Tuning a nanobody against protein-L-isoaspartate carboxylmethyltransferase

The target is protein-L-isoaspartate carboxylmethyltransferase, or possibly one domain of it. Its site spans several strands and adjoining loops, mixing hydrophobic side chains with acidic and basic ones. The binder is a nanobody, whose recognition loops are called CDR1, CDR2 and CDR3.

Target sequence: MPFRTKELLEEWVAEFEPQTGGTIAIDVLRHDDGPGSDTGLIVVRLGRATTDVYLQPVRAGEACWEVHFNAREEHLVLDPAGVSELARELDKAVALCDFLAQKSADHIASH

Starting nanobody: QVQLVESGGGLVQPGRSLRLSCAASGYKRIPIYMAWYRQAPGKQRELVASIIVDGNAYYADSVKGRFTISRDNGKNTVYLQMNSLKPEDTAVYYCNVEDNKYWGQGTQVTVSS

A model of the two together, with the target as the first chain:
């Protein structure tokens, strides 16, 4: 029934995590957007920014993924080291999106 | 230290309404995921509703159309408006933040004639 389960997304994240070098934290949260959708939500915890980001497919059941930056109440202020760390974290988020897109394309091809 | 404080439970007659709330204190970010679970005696804890930061909500089939989950991101608080309550809704209701990471102590809801 679900297109991708929370458990499947957890397996994909576990396969990806060695590529991070331990630089980002990735959680898969339980959330169901309705019939034929996913039952998991991927969240990336940015260590220096006070805003987490979450990943969703561009459209339900599709292979392409996009990153949603959580709304902020106040502007973000980082020193240069913090900006540098954020840049590294964002590079890993891009890599994760690309990885998820490939896994999703393979998943679609097999089902 | 993150602490979840639930309120709003009680004893009500069938067909009545209750509103539960849960405030997450000590959480330094706006939680992306907040949820309500419930556990009736002798049954497993089950997901009732969940809501992510953009307002997108999921409901268990047994409560769809009767319950509404909402959140106030300025207060890191999640609500459950429970309308048209049935005896089958009797349970301890638990607030959950970050999918099993943080749990409240639970609030009792009893629907009885």
């Amino acid at each position: 029934m679900p297109f991708r389960t929370k458990e499947l997304l957890e397996e994909w994240v576990a396969e990806f995590e060695p590529q991070t070098g331990g630089t980002i934290a990735i959680d898969v949260l339980r959330h169901d957007d309705g019939p034929g959708s996913d039952t998991g939500l991927i969240v990336v915890r940015l260590g220096r920014a006070t805003t987490d980001v979450y990943l969703q497919p561009v459209r339900a059941g599709e292979a392409c993924w996009e990153v949603h930056f959580n709304a902020r109440e106040e502007h973000l202020v980082l020193d240069p080291a913090g900006v540098s760390e954020l840049a590294r974290e964002l590079d890993k988020a891009v890599a994760l999106c690309d990885f998820l897109a490939q896994k999703s394309a393979d998943h679609i091809a097999s089902h | 230290q993150v602490q979840l404080v639930e309120s709003g439970g009680g004893l009500v007659q069938p067909g009545r309404s209750l509103r539960l709330s849960c405030a997450a204190s000590g959480y330094k970010r706006i939680p992306i995921y907040m949820a309500w679970y419930r556990q009736a005696p002798g049954k497993q804890r089950e997901l009732v509703a969940s809501i992510i930061v953009d307002g997108n909500a999921y409901y268990a089939d047994s409560v769809k159309g009767r319950f509404t989950i909402s959140r106030d991101n300025g207060k890191n608080t999640v609500y459950l408006q429970m309308n048209s309550l049935k005896p089958e809704d009797t349970a301890v209701y638990y607030c959950n933040v970050e999918d099993n990471k943080y749990w409240g102590q639970g609030t009792q809801v009893t629907v009885s004639s």

All structures and outcomes here are computed, and none has been measured in a laboratory. Residues are numbered sequentially along each chain, not by an antibody scheme. Each round makes replacements in the template, meaning the best design so far.

1. Does D99M compromise predicted binding? Result: Yes, severely. In CDR3, binder Asp99 forms a salt bridge with target Lys6, rests against Leu29 and Arg30, and hydrogen-bonds to the Arg30 backbone. The methionine variant cannot be placed reliably, suggesting that this template depends on those polar links.

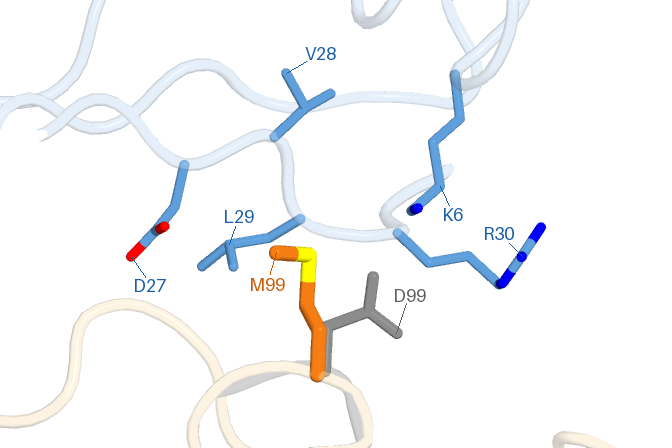
D99M is laid onto the earlier pose, with the old side chain gray, the new one orange, and target residues including Lys6, Leu29 and Arg30 blue. In every panel, a dashed line is a polar contact in that particular model; the text goes by what most predictions agree on, which may be fewer bonds.

2. Is D99T likely to make the binder stickier? Result: No, it is predicted to be far less sticky. No dependable pose emerges. Threonine can hydrogen-bond but cannot form a salt bridge with target Lys6, so polarity alone seems insufficient here. Asp99 stays.

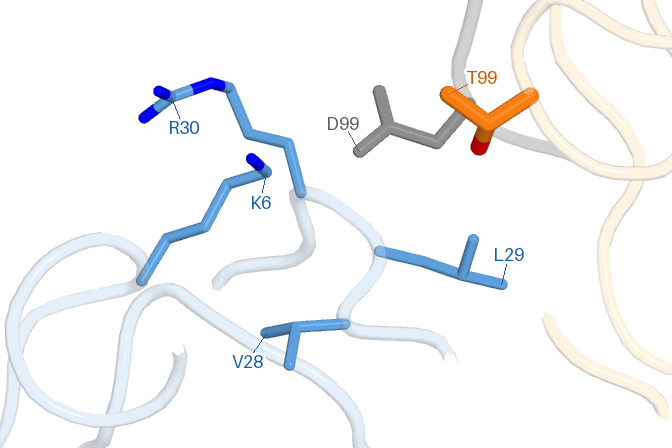
D99T is shown beside target Lys6, Leu29 and Arg30.

3. If the binder carried I52A, would binding strengthen? Result: No, it is predicted to weaken. Binder Ile52, in CDR2, nestles against target His31 and Leu41. Alanine probably leaves that space underfilled, though the variant's pose is too uncertain to tell. Ile52 stays.

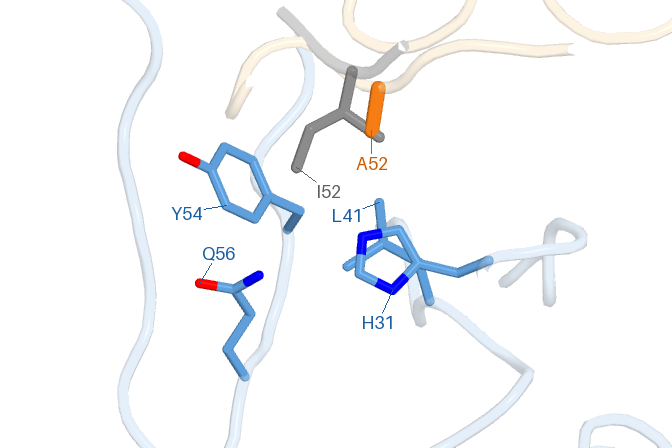
I52A is shown with target His31, Leu41 and Tyr54.

4. Assume Y58K is introduced. Is binding predicted to drop? Result: No, it is predicted to rise. The CDR2 tyrosine touches only target Asp32, whereas lysine lies along His31, Asp32 and Asp33. A flexible, positive side chain plausibly suits this acidic loop. Binder Asn56 also switches its hydrogen bond from target Asp33 to His31, and binder Tyr33 gains contact with target Leu41. This variant becomes the template.

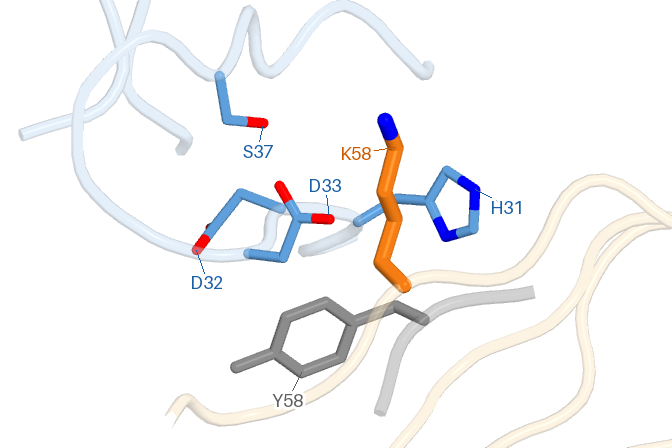
Y58K is shown with target His31, Asp32 and Asp33.

5. True or false: I32V makes a weaker binder. Result: False; predicted binding barely shifts. Either side chain at this CDR1 position meets target Val43, Asp52, Tyr54 and Asn70, so isoleucine's extra carbon appears dispensable. The template keeps Ile32.

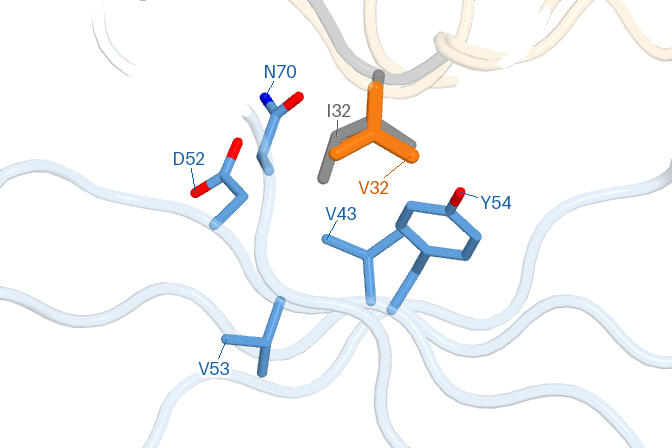
I32V is shown among target Val43, Asp52, Tyr54 and Asn70.

6. Does Y59R give the target a stronger partner? Result: No, an equivalent one is predicted. Both CDR2 residues only graze target Asp32 and Asp33, and the added positive charge finds no salt bridge. Tyr59 stays.

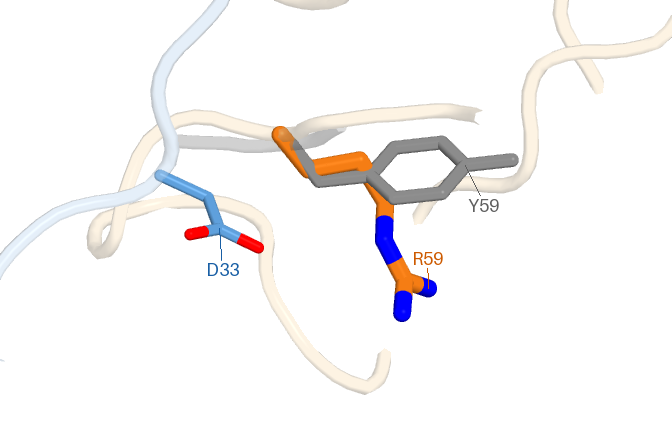
Y59R is shown near target Asp33.

7. Does Y33H compromise binding? Result: No, predicted binding is about the same. Like tyrosine, histidine at this CDR1 position contacts target Leu29 and Leu41 and hydrogen-bonds to the Arg30 backbone, though it trades packing against Arg30 for His31. Gains and losses elsewhere may cancel. The template is unchanged.

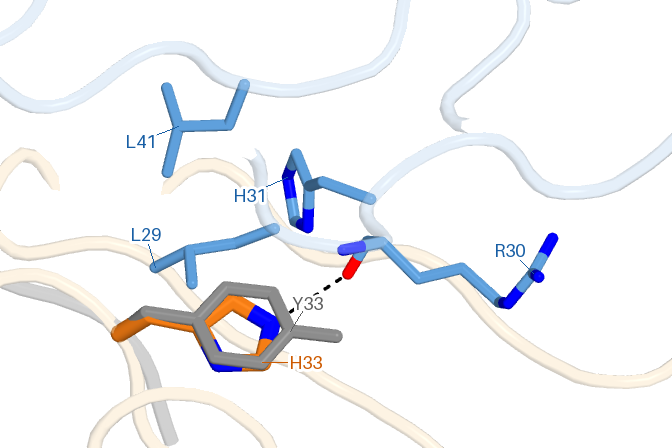
Y33H is shown with target Leu29, Arg30, His31 and Leu41.

8. Are P31Y, I52E and K58N together likely to make the binder stickier? Result: No, it is predicted to be much less sticky. Binder Pro31, in CDR1, has no stable contact to lose. However, Glu52 brings charge to a position facing target Leu41 and Tyr54, and Asn58 removes the positive charge beside the acidic loop. Without a reliable pose or separate tests, blame cannot be assigned. None is kept.

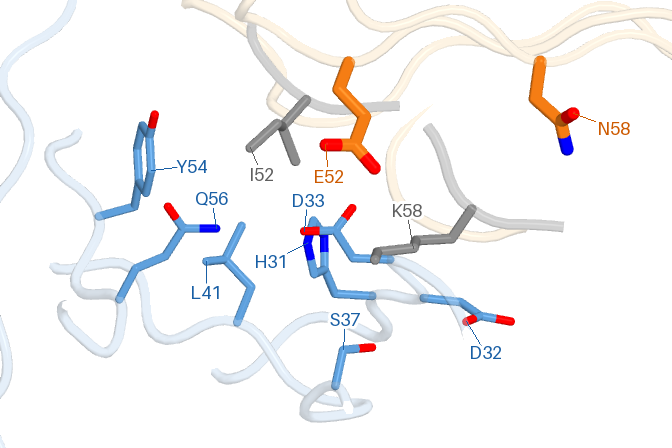
I52E and K58N are shown with target His31, Asp32, Asp33, Leu41 and Tyr54.

9. If the binder carried I32Q, A57E and K58H, would binding strengthen? Result: No, it is expected to weaken. The pose shifts: binder Gln32 loses target Tyr54 and Asn70, and binder His58 retains only target Asp32. In CDR2, Ala57 brushes target His31, while glutamate finds no lasting partner. Thinner packing may explain the decline, and the template stands.

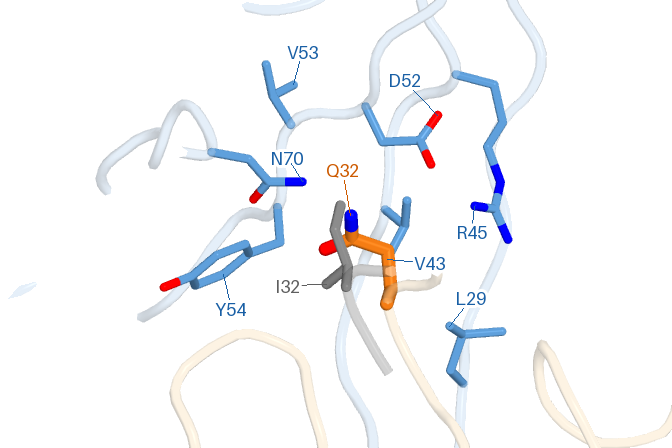
I32Q is shown with target Val43, Asp52, Tyr54 and Asn70.

10. Assume R29N, V53S and D99M are introduced. Is binding predicted to drop? Result: No, it is predicted to rise. In CDR1, Asn29 gives up arginine's salt bridge with target Asp52 but removes a positive charge near target Arg45. In CDR2, Ser53 swaps valine's packing against target Tyr54 and Asn70 for a hydrogen bond to Asn70. Binder Met99 reaches target Asp27, Leu29, Val43 and Arg45. Unlike in round 1, Asp99 has no steady contact to sacrifice, which may be why methionine now fits. All three enter the template, their individual shares unknown.

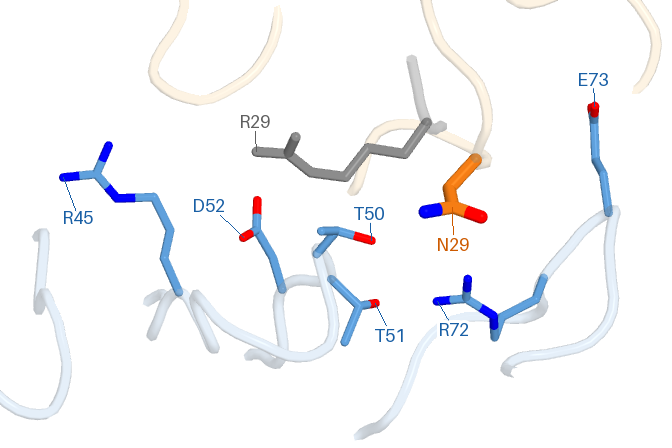
R29N is shown with target Arg45, Thr50 and Asp52.

11. True or false: Y33L with N100S makes a weaker binder. Result: False; predicted binding becomes far stronger. Binder Leu33 gives up tyrosine's contacts with target Arg30, keeps Leu29 and Leu41, and adds His31. Binder Met99 gains target Lys6 while leaving Asp27 and Arg45. Leucine may fit the two target leucines more snugly. Neither residue at CDR3 position 100 holds a contact, but an indirect contribution remains possible. Both replacements carry forward.

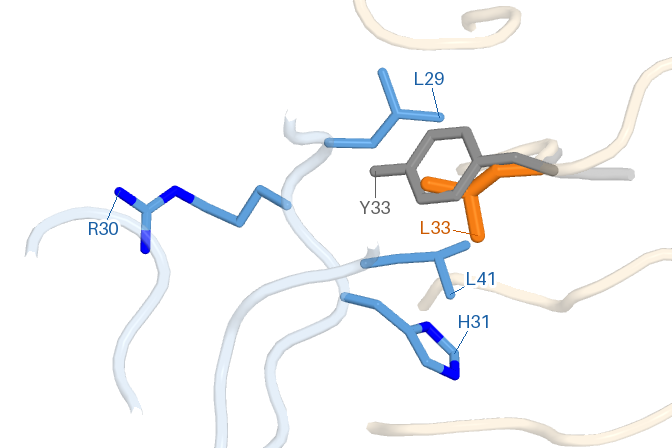
Y33L is shown with target Leu29, Arg30, His31 and Leu41.

12. Do N29Y and I52L give the target a stronger partner? Result: No, a weaker one is predicted. Binder Tyr29 still touches target Thr50 but lacks asparagine's hydrogen bond to its backbone. Binder Leu52 keeps target His31 and Leu41 but loses Tyr54, perhaps because it branches differently. Either loss could matter, and neither replacement is kept.

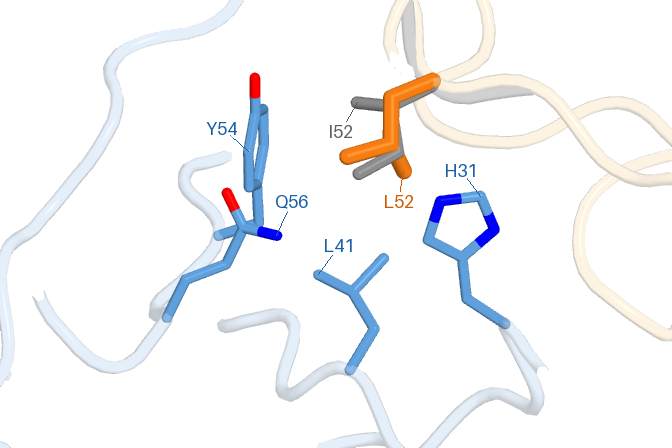
I52L is shown with target His31, Leu41 and Tyr54.

13. Do I30G, D54L and K58L compromise predicted binding? Result: Yes, severely. Glycine removes a CDR1 side chain resting on target Ala71 and Glu73. The leucines replace CDR2 residues that hydrogen-bond to target Tyr54 and the Asp38 backbone, respectively. No trustworthy pose shows which change matters most, and the template stands.

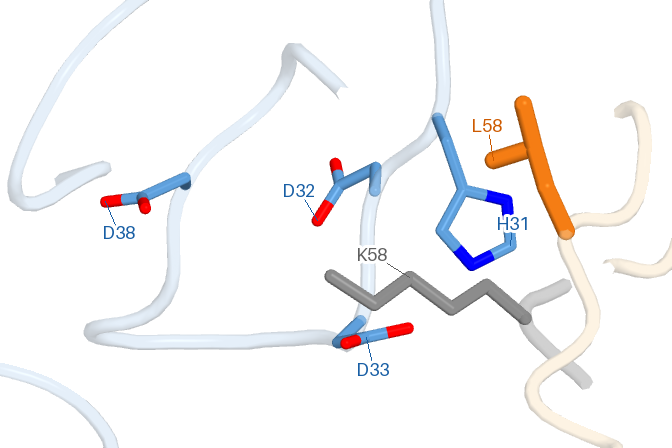
K58L is shown with target His31, Asp32, Asp33 and Asp38.

14. Is Y59L likely to make the binder stickier? Result: No, predicted binding is essentially unchanged. Binder Tyr59 skims the acidic loop, while Leu59 hydrogen-bonds to target Asp33 through its own backbone. As in round 6, this side chain seems to matter little. Tyr59 stays.

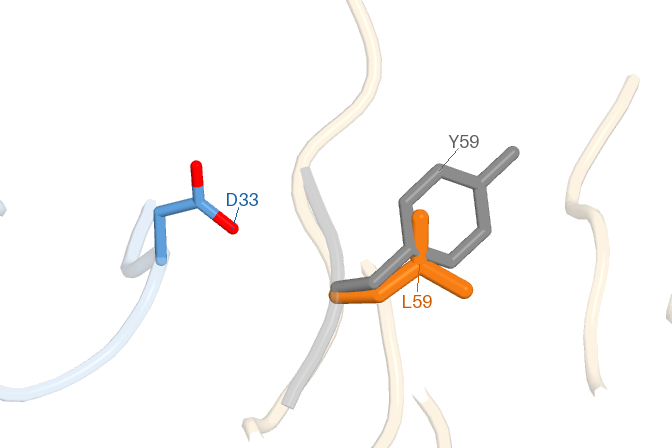
Y59L is shown near target Asp33.

15. If the binder carried E98D, would binding strengthen? Result: No, it is predicted to weaken. Both CDR3 acids touch target Leu29 and form a salt bridge with Arg45, but the shorter aspartate puts its charge near target Asp52. Repulsion is a plausible cost, and binder Asn29 also loses its packing against target Thr50. Glu98 stays.

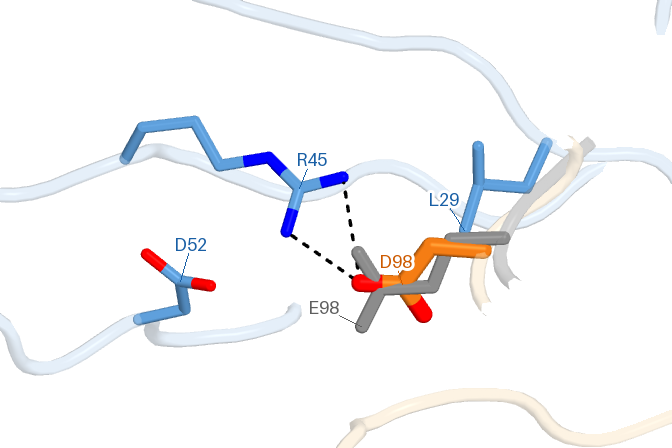
E98D is shown with target Leu29, Arg45 and Asp52.

16. Assume L33I, S53Y and K58P are introduced. Is binding predicted to drop? Result: Yes, sharply. Isoleucine changes the shape facing target Leu29 and Leu41, tyrosine adds bulk where serine bonds to target Asn70, and proline removes lysine's reach along the acidic loop. With no reliable pose, these remain candidate causes. All three are dropped.

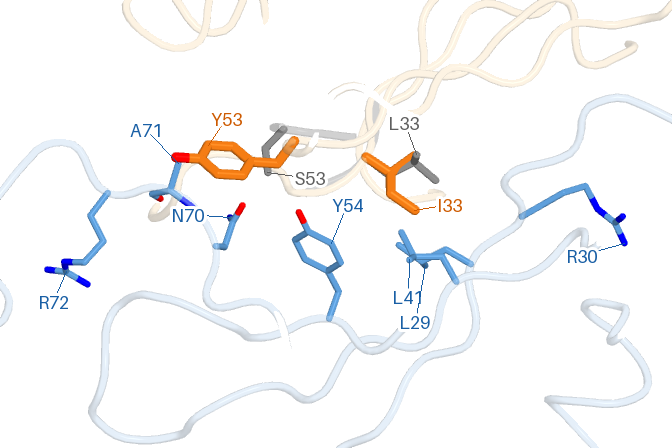
L33I and S53Y are laid onto the earlier pose beside target Leu29, Leu41, Tyr54 and Asn70.

17. True or false: S53R with D54P makes a weaker binder. Result: True; it is predicted to be far weaker. Binder Arg53 hydrogen-bonds to target Tyr54 instead of Asn70, while Pro54 loses aspartate's bond to that tyrosine. Binder Lys58 also loses its bond to target Asp38. Added bulk or a stiffer backbone may distort CDR2, and a new bond from binder Asn56 to target Gln56 apparently cannot compensate. The template stands.

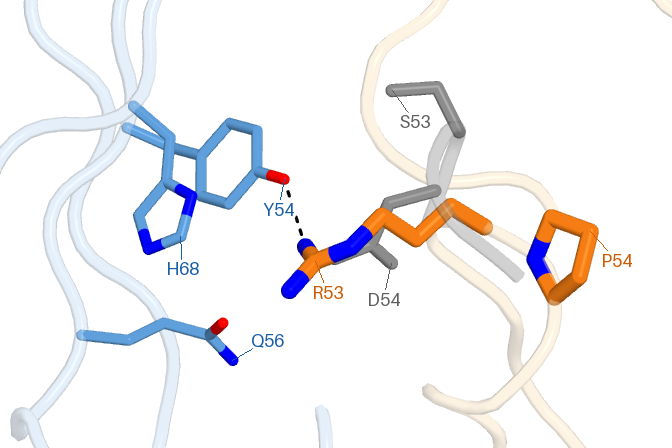
S53R and D54P are shown near target Tyr54, Gln56 and His68, with the old binder laid onto the new pose.

18. Does K58Y give the target a stronger partner? Result: No, a far weaker one is predicted. Tyrosine touches only target Asp32, surrendering lysine's contacts with His31, Asp33 and the Asp38 backbone. Binder Leu33, Leu47 and Lys64 lose contacts too. This reversal of round 4 suggests that lysine helps seat the wider interface. Lys58 stays.

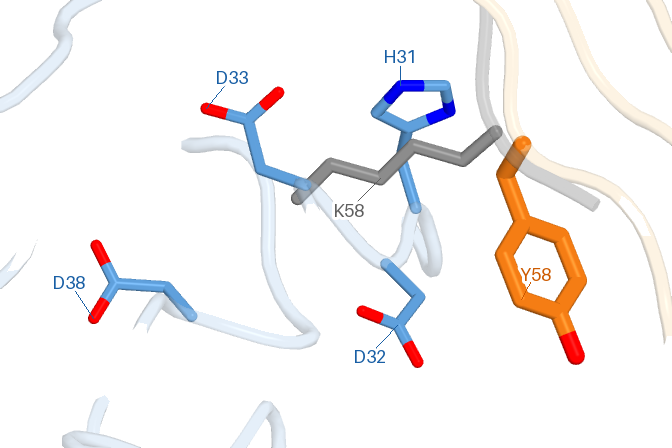
K58Y is shown with target His31, Asp32, Asp33 and Asp38.

19. Does L33P compromise predicted binding? Result: Yes, greatly. Binder Leu33 sits against target Leu29, His31 and Leu41, and the proline variant finds no convincing pose. Proline has less reach than leucine, tyrosine or histidine and may also disturb the CDR1 backbone. Leu33 stays.

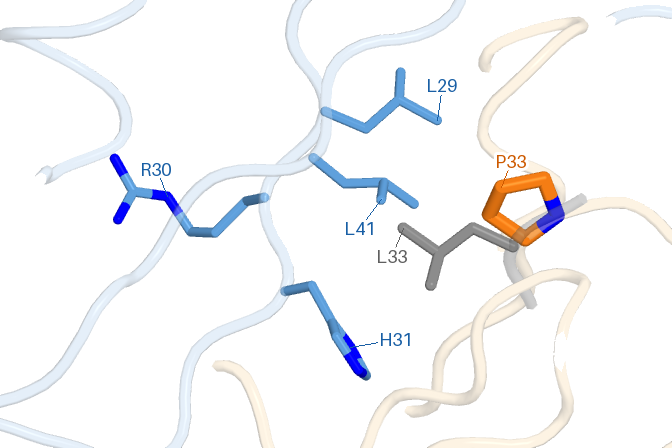
L33P is laid onto the earlier pose beside target Leu29, His31 and Leu41.

The best design overall comes from round 11. It carries R29N, Y33L, V53S, Y58K, D99M and N100S, has a confidently modelled interface, and is predicted to bind far better than the starting nanobody.

Final sequence: QVQLVESGGGLVQPGRSLRLSCAASGYKNIPILMAWYRQAPGKQRELVASIISDGNAKYADSVKGRFTISRDNGKNTVYLQMNSLKPEDTAVYYCNVEMSKYWGQGTQVTVSS

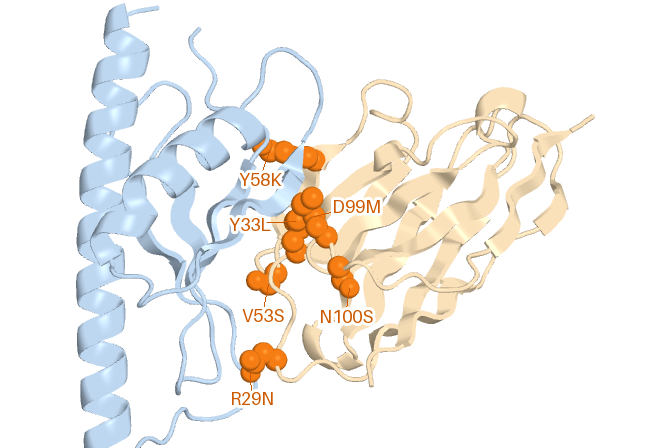
The final complex shows the target in pale blue and the binder in pale orange, with side chains that differ from the start as orange spheres.

What does this target want from a binder? The predictions favor a hydrophobic center: binder Leu33 and Ile52 around target His31 and Leu41, and isoleucine or valine at binder position 32 against target Val43 and Tyr54. They also favor two long, charged side chains: binder Lys58 along the target's acidic loop, and binder Glu98 paired with target Arg45.

Around these, the favored design uses small polar residues, with binder Asn29, Ser53 and Asp54 hydrogen-bonding to target Thr50, Asn70 and Tyr54, respectively. Support for these comes only from combined replacements. Binder position 99 depends on context, favoring aspartate in the starting design but accepting methionine alongside later changes, while position 59 tolerates both alternatives tried.

On the binder, the predictions argue against shrinking Ile52 to alanine, shortening Glu98, returning Lys58 to tyrosine, or putting proline at position 33. Combinations that put bulky residues at position 53 or proline in CDR2 also fare poorly.